# Shaping a nanobody against a curlin repeat protein

The target is a curlin associated repeat-containing protein from Reichenbachiella.

Target sequence: MQILRLVWLSFILLFFLGHSYAQENPQSLTVQELNAESLLLNEINQHGGNNSVYLNQFGSFDYQINQAGLSNSMQASQQGNGNTQMTQRGKDNQIYINTVGANTELQILQNGKDNNISHYSYYGTDNSTEYIQNGDNNNALYMNFGASNHNIGIQQKGNELNVSVISR

Starting nanobody, numbered sequentially along the chain: QVQLQESGGGLVQAGGSLRLSCAASGSISSFLSVGWYRQAPGKQRELVAVIFEDDLFYADSVKGRFTISRDNAKNTVYLQMDSLRPEDTAVYYCNAIRYKNYAIQYWGQGTQVTVSS

This is the structural model for those sequences.
């Protein structure tokens, strides 16, 4: 029972996602569910080395997470409900997500080296944000203070590109 | 390195008031935002109030009861908490965000606020 409960929280997610966790090289995965109703559909795949995912969820989110390469990092703290899809391919890419709100849709693709996303959305509803970073050293900042019904796409193709989106 | 130090927490009766202070080791006028979060046991850290440039934002649960302010000369951010309720019981954290190539967050160690009924 104790082993099955640990497998239920962590390994059910891994088995549901096709057993890709820690198959190739050492990885780190931390899933923290605080007062969550359920994880409806979750897919966490890590390939390569020294990649890390930290999820701190309160509410009901669907996660699709894919990391391929070296030293990529995802850190997400989300409250409410929604769907979050994050894919990192390459080296030293970083995602930081902090959202509070209902019906949050978030899609992120980083393909390259040293790309950074900082996404903060506080108390908005029905927001959809998509990021595509193709290249090296691209930086995106998104900050939302209570605005709702936003659909925003951020595409950076190149190197050393910087964008900041501030919504109120 | 920026350091943030909270003070002013403590035990207070419901309906009472507390004022939290957050002293920063650098100029707070250079931050993208400064604000307060709180975390009750078993709950996710939640935003309470933030100053972004000259704009103020409050969580709905504290609007009309809490007031955020700053004193740039003293490099200090304040949270005045009035009409406190037992559900306001939490560790309160000061937060600052500086932006260069990406956002860098700084957190204080937290100060406990306990509201008894």
């Amino acid at each position: 029972m104790q082993i099955l409960r640990l497998v239920w929280l962590s390994f059910i997610l891994l088995f549901f996602l096709g057993h890709s966790y820690a198959q190739e090289n050492p990885q780190s995965l931390t899933v923290q569910e605080l007062n969550a109703e359920s994880l409806l559909l979750n897919e966490i795949n890590q390939h390569g080395g020294n990649n890390s995912v930290y999820l701190n969820q309160f509410g009901s989110f669907d996660y699709q997470i894919n990391q391929a390469g070296l030293s990529n990092s995802m850190q997400a703290s989300q409250q409410g409900n929604g769907n979050t899809q994050m894919t990192q391919r390459g080296k030293d890419n970083q995602i930081y997500i902090n959202t509070v709100g209902a019906n949050t849709e978030l899609q992120i693709l980083q393909n390259g080296k040293d790309n950074n996303i900082s996404h903060y959305s506080y108390y908005g509803t029905d927001n959809s944000t998509e990021y595509i970073q193709n290249g090296d050293n691209n930086n995106a900042l998104y900050m939302n203070f209570g605005a709702s019904n936003h659909n925003i796409g951020i595409q950076q193709k190149g190197n050393e590109l910087n964008v900041s989106v501030i919504s109120r | 390195q920026v350091q943030l130090q909270e003070s002013g927490g403590g035990l207070v009766q419901a309906g009472g008031s507390l004022r939290l202070s957050c002293a920063a080791s650098g100029s707070i006028s250079s931050f993208l935002s400064v604000g307060w979060y709180r975390q009750a046991p078993g709950k996710q850290r939640e935003l309470v109030a933030v100053i972004f440039e000259d704009d103020l934002f409050y969580a709905d649960s504290v609007k009309g009861r809490f007031t955020i302010s700053r004193d740039n000369a003293k490099n200090t951010v304040y949270l005045q908490m009035d009409s406190l309720r037992p559900e306001d019981t939490a560790v309160y954290y000061c937060n600052a965000i500086r932006y260069k190539n990406y956002a860098i967050q700084y957190w204080g160690q937290g100060t406990q606020v306990t509201v008894s009924s």

Every structure and binding effect here is computed, not measured.

## CDR3 and the target's strands

Q: Binder Y102 rests against target N116. Would Y102E change how the nanobody binds?

A: Yes, it is predicted to bind more weakly, so the starting design remains the reference, the best design so far. The variant has no reliable placement, but glutamate may be a poor replacement for the ring's packing surface.

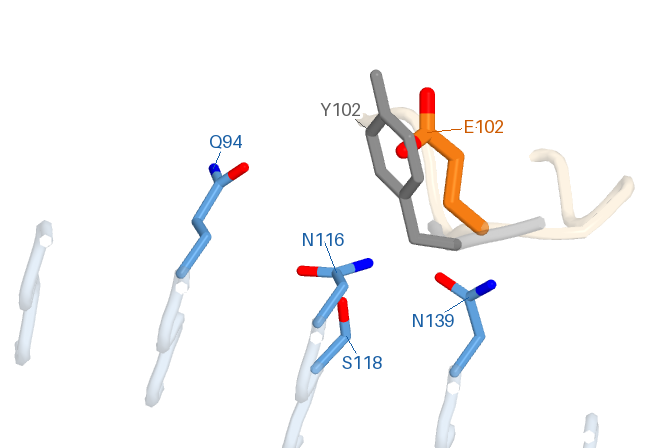
Y102E beside target Q94, N116, S118 and N139, with the old side chain gray, the new one orange and target residues blue. In every panel, a dashed line is a polar contact in that particular model; the description keeps to bonds found in a majority of the models.

Q: Binder Y99 touches target L141, while binder Q105 hydrogen-bonds to target Y96 and lies against it and Y120. Should we expect Y99W+Q105N to keep, gain or lose binding?

A: It is expected to lose binding. Tryptophan may be too bulky, or asparagine too short to reach target Y96, but the uncertain structure cannot settle which.

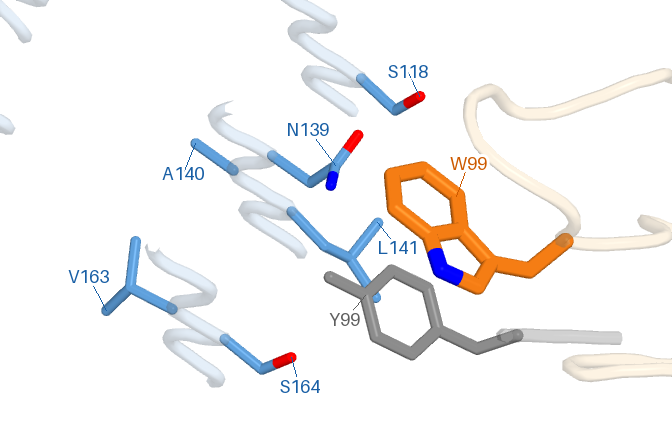
Y99W near target S118, N139, L141 and S164.

## The hydrophobic contacts

Q: Binder F57, in CDR2, leans on target Y123 and F145. Suppose F57N were present: would this be a poorer binder?

A: Yes, a poorer one is predicted. Its contacts are unresolved, though a small polar amide plausibly suits these aromatic neighbors less well than a ring does.

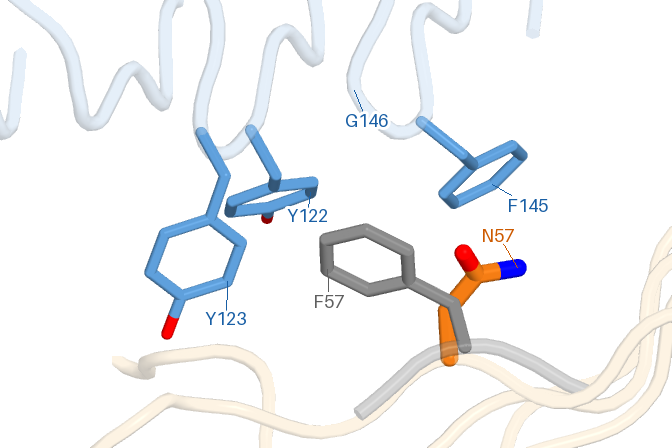
F57N near target Y122, Y123 and F145.

Q: Binder L32, in CDR1, touches target M143. What happens if we go with L32M?

A: Predicted binding gets weaker. No dependable binding geometry emerges. Both side chains are hydrophobic, so leucine's branched shape may matter.

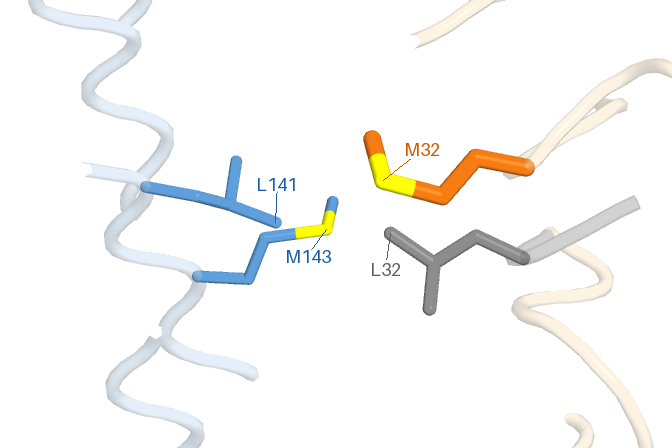
L32M beside target L141 and M143.

Q: Binder I97, in CDR3, sits against target Y120. What do you predict I97V does to target engagement?

A: Weaker engagement is expected. The complex is too uncertain to inspect, but losing a carbon may loosen the packing against that tyrosine.

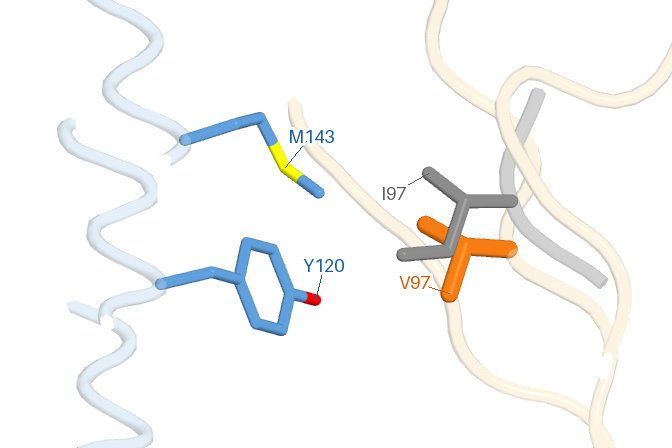
I97V beside target Y120 and M143.

Q: Binder F57 meets target Y123 and F145, and binder Y99 meets target L141. Is F57I+Y99N likely to reinforce the interaction?

A: No, it is predicted to undermine it, and the starting design is still the reference. Removing both rings may cost packing, but the placement is unreliable and neither substitution can be singled out.

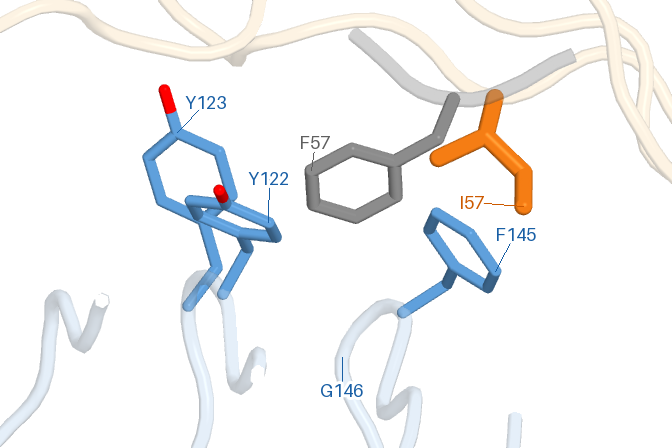
F57I near target Y122, Y123 and F145.

## CDR2 beside target F145

Q: Binder F52 contacts target M143, F145, I166 and R168. Would F52G leave the nanobody binding any differently?

A: Yes, it is predicted to bind far more strongly, and this variant becomes the reference. Binder G52 only grazes target F145, but other contacts shift. Binder S33 gains a hydrogen bond to target Y122, binder V50 settles against the same tyrosine, and binder D55 reaches target F145. Meanwhile, binder Y37 loses its bond and packing with target Y122, and binder Q44 leaves target Q79.

Perhaps the phenylalanine crowds this patch, or glycine lets the loop adopt a better shape. A side chain can touch a lot of the target and still hinder the fit.

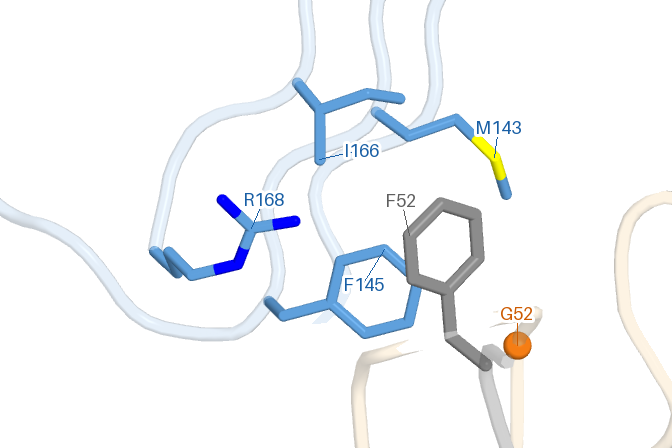
F52G facing target M143, F145, I166 and R168.

## The polar side of CDR3

Q: In the reference, binder N101 touches target N139, and binder Q105 hydrogen-bonds to target Y96. Is N101K+Q105E expected to keep, gain or lose binding?

A: It is expected to gain binding, and both substitutions carry forward. Binder K101 still touches target N139, while binder E105 keeps the bond to target Y96 and also lies against its ring. A carboxylate may accept that bond better than an amide, and lysine may suit the nearby acidic target E160. This round cannot divide the credit.

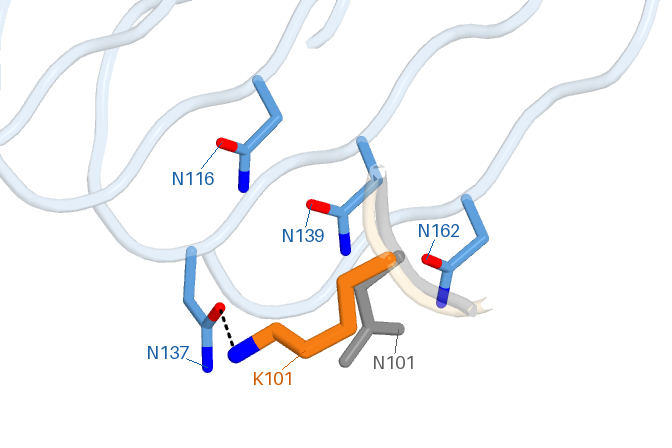
N101K near target N116, N137, N139 and N162.

Q: Binder F31 makes no lasting target contact, and binder Y102 rests on target N116. Suppose we add F31L+Y102K: does the binder become poorer?

A: No, it is predicted to be better, making this the new reference. Binder L31 likewise has no steady partner. Binder K102 stays against target N116 and hydrogen-bonds to target Q94, while binder E105 gains a bond to target Y120. Lysine's reach and ability to donate hydrogen bonds may explain the contrast with glutamate at 102, although F31L could contribute indirectly.

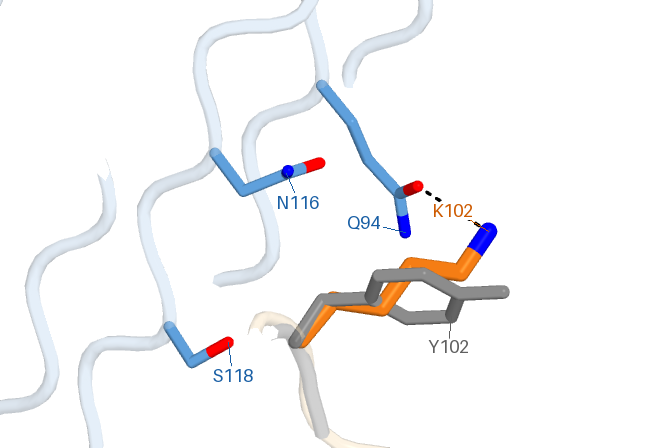
Y102K beside target Q94, N116 and S118.

## CDR2 and CDR3 across the sheet

Q: Binder G52 brushes target F145, and binder Y99 lies on target L141. What happens with G52R+Y99F?

A: Modelled binding gets much weaker, so neither is kept. Yet contacts appear: binder R52 presses on target F145 and I166, binder F99 on target S118 and L141, and binder K102 on target Q94. The bond from binder S33 to target Y122 disappears. Restoring bulk at 52 may undo the benefit of glycine, though the missing hydroxyl at 99 could also matter.

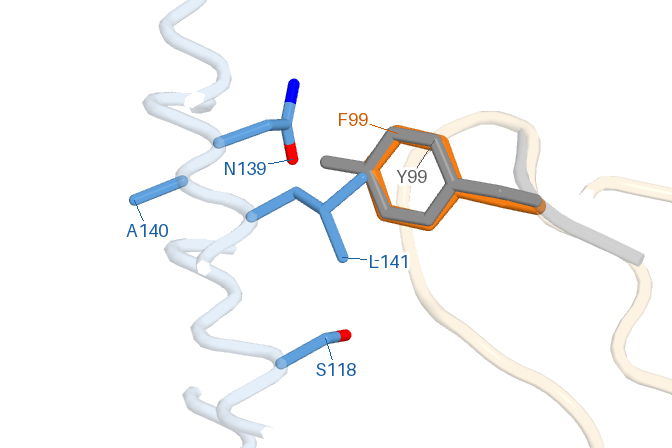
Y99F near target S118, N139 and L141.

Q: Binder D55 touches target F145 and forms a salt bridge with target R168. Binder A103 touches target Y120 and has a backbone hydrogen bond with target S118. What do you predict for engagement with D55F+A103Q?

A: Stronger engagement is predicted, and both join the reference. Binder F55 trades the salt bridge for packing against target F145, I166 and R168. Binder Q103 contacts target Y96 and S118, hydrogen-bonding to the serine.

Binder Y37 regains its bond and packing with target Y122, as binder S33, V50 and F57 let go of that tyrosine, and binder Q44 returns to target Q79. A ring plausibly suits the largely hydrophobic patch, and glutamine reaches farther than alanine. Either could drive the gain.

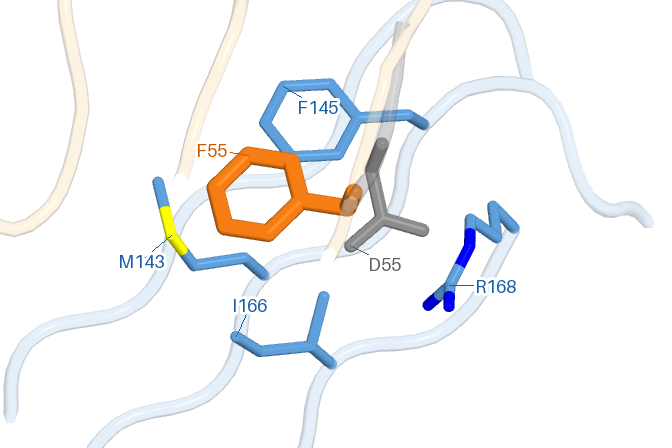
D55F facing target M143, F145, I166 and R168.

Q: Binder F57 lies against target Y123 and F145, while binder Q103 touches target Y96 and bonds to S118. Is F57L+Q103H likely to reinforce the interaction?

A: No, it is predicted to undermine it badly, and the reference stands. There is no trustworthy structure to read. The loss fits the earlier removals of the ring at 57, but histidine might also fail to reproduce glutamine's bond.

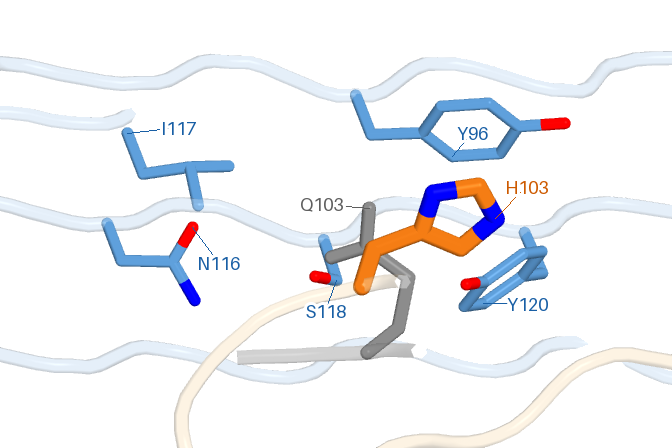
Q103H near target Y96, S118 and Y120.

## Around target L141 and M143

Q: Binder Y99 still rests on target L141. Would Y99L alone make any difference to binding?

A: Yes, computed binding is far weaker, so tyrosine stays. Binder L99 only skims target L141 and S164, and binder K101 loses a salt bridge with target E160. Tyrosine's particular size and shape may both cover this spot and position the neighboring loop.

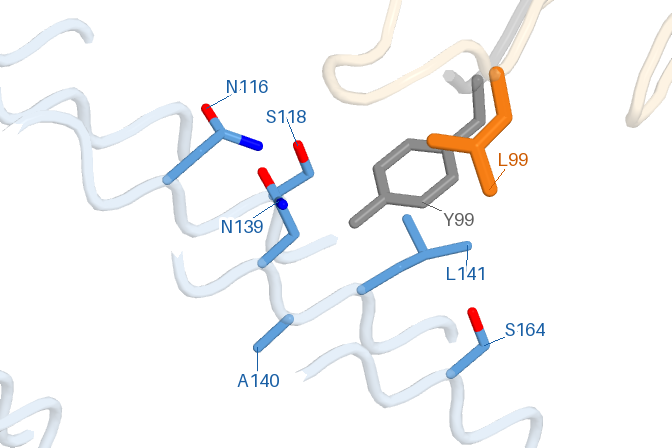
Y99L near target S118, N139, L141 and S164.

Q: Binder L32 contacts target L141 and M143, and binder S33 just reaches that methionine. Should L32D+S33G keep, gain or lose binding?

A: A large loss is predicted, and the pair is dropped. The new contacts cannot be assigned with confidence. Aspartate would put a charge against hydrophobic side chains, and glycine may loosen CDR1.

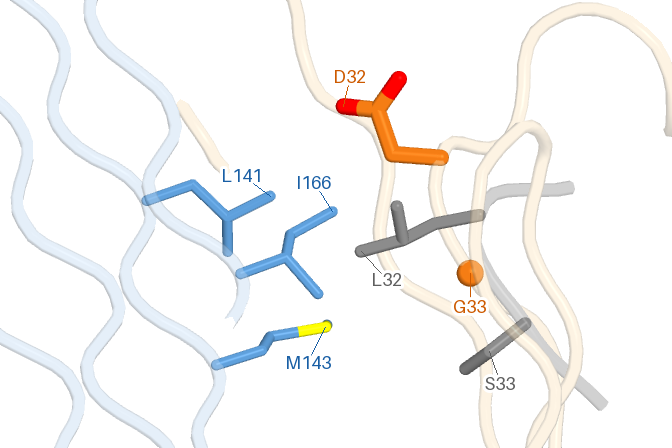
L32D+S33G beside target L141, M143 and I166.

Q: Binder F55 covers target F145, I166 and R168, and binder I97 meets target Y120. Suppose F55L+I97F were present: would the binder be poorer?

A: Yes, it is predicted to be much poorer, leaving the reference unchanged. With the geometry in doubt, we can only infer that leucine may cover too little at 55, or that phenylalanine may crowd position 97.

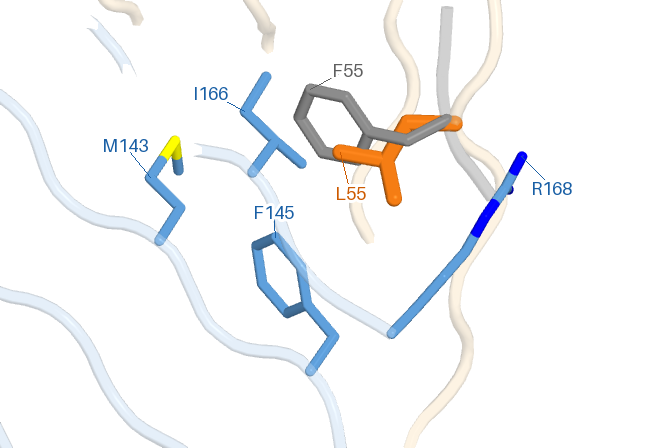
F55L facing target M143, F145, I166 and R168.

## The whole interface

The best design carries F31L+F52G+D55F+N101K+Y102K+A103Q+Q105E. It is predicted to bind far better than the start, with a confidently modelled interface.

Final sequence: QVQLQESGGGLVQAGGSLRLSCAASGSISSLLSVGWYRQAPGKQRELVAVIGEDFLFYADSVKGRFTISRDNAKNTVYLQMDSLRPEDTAVYYCNAIRYKKKQIEYWGQGTQVTVSS

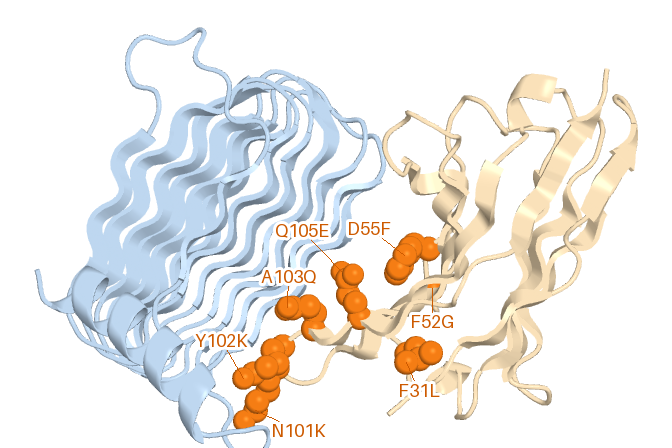
The final complex, with the target pale blue, the binder pale orange and side chains that differ from the start as orange spheres.

The predictions favor aromatic cover around target F145, supplied by binder F55 and F57, together with glycine at binder position 52. That glycine is the only substitution shown to help on its own. They also favor keeping binder L32 against target L141 and M143, binder I97 against target Y120, and binder Y99 against target L141. Binder Y37, Q44, L47 and V50 contribute contacts too, but their preferences are untested.

In CDR3, the favored side chains are long and polar or charged. Binder K101 pairs with target E160, binder K102 rests on target N116, binder Q103 bonds to target S118, and binder E105 bonds to target Y96 and Y120.

On the binder, the predictions argue against glutamate at 102, losing the ring at 57, replacing Y99 and, less certainly, refilling position 52. Even conservative swaps such as L32M and I97V weaken predicted binding, suggesting that this surface needs the right shape as well as hydrophobicity.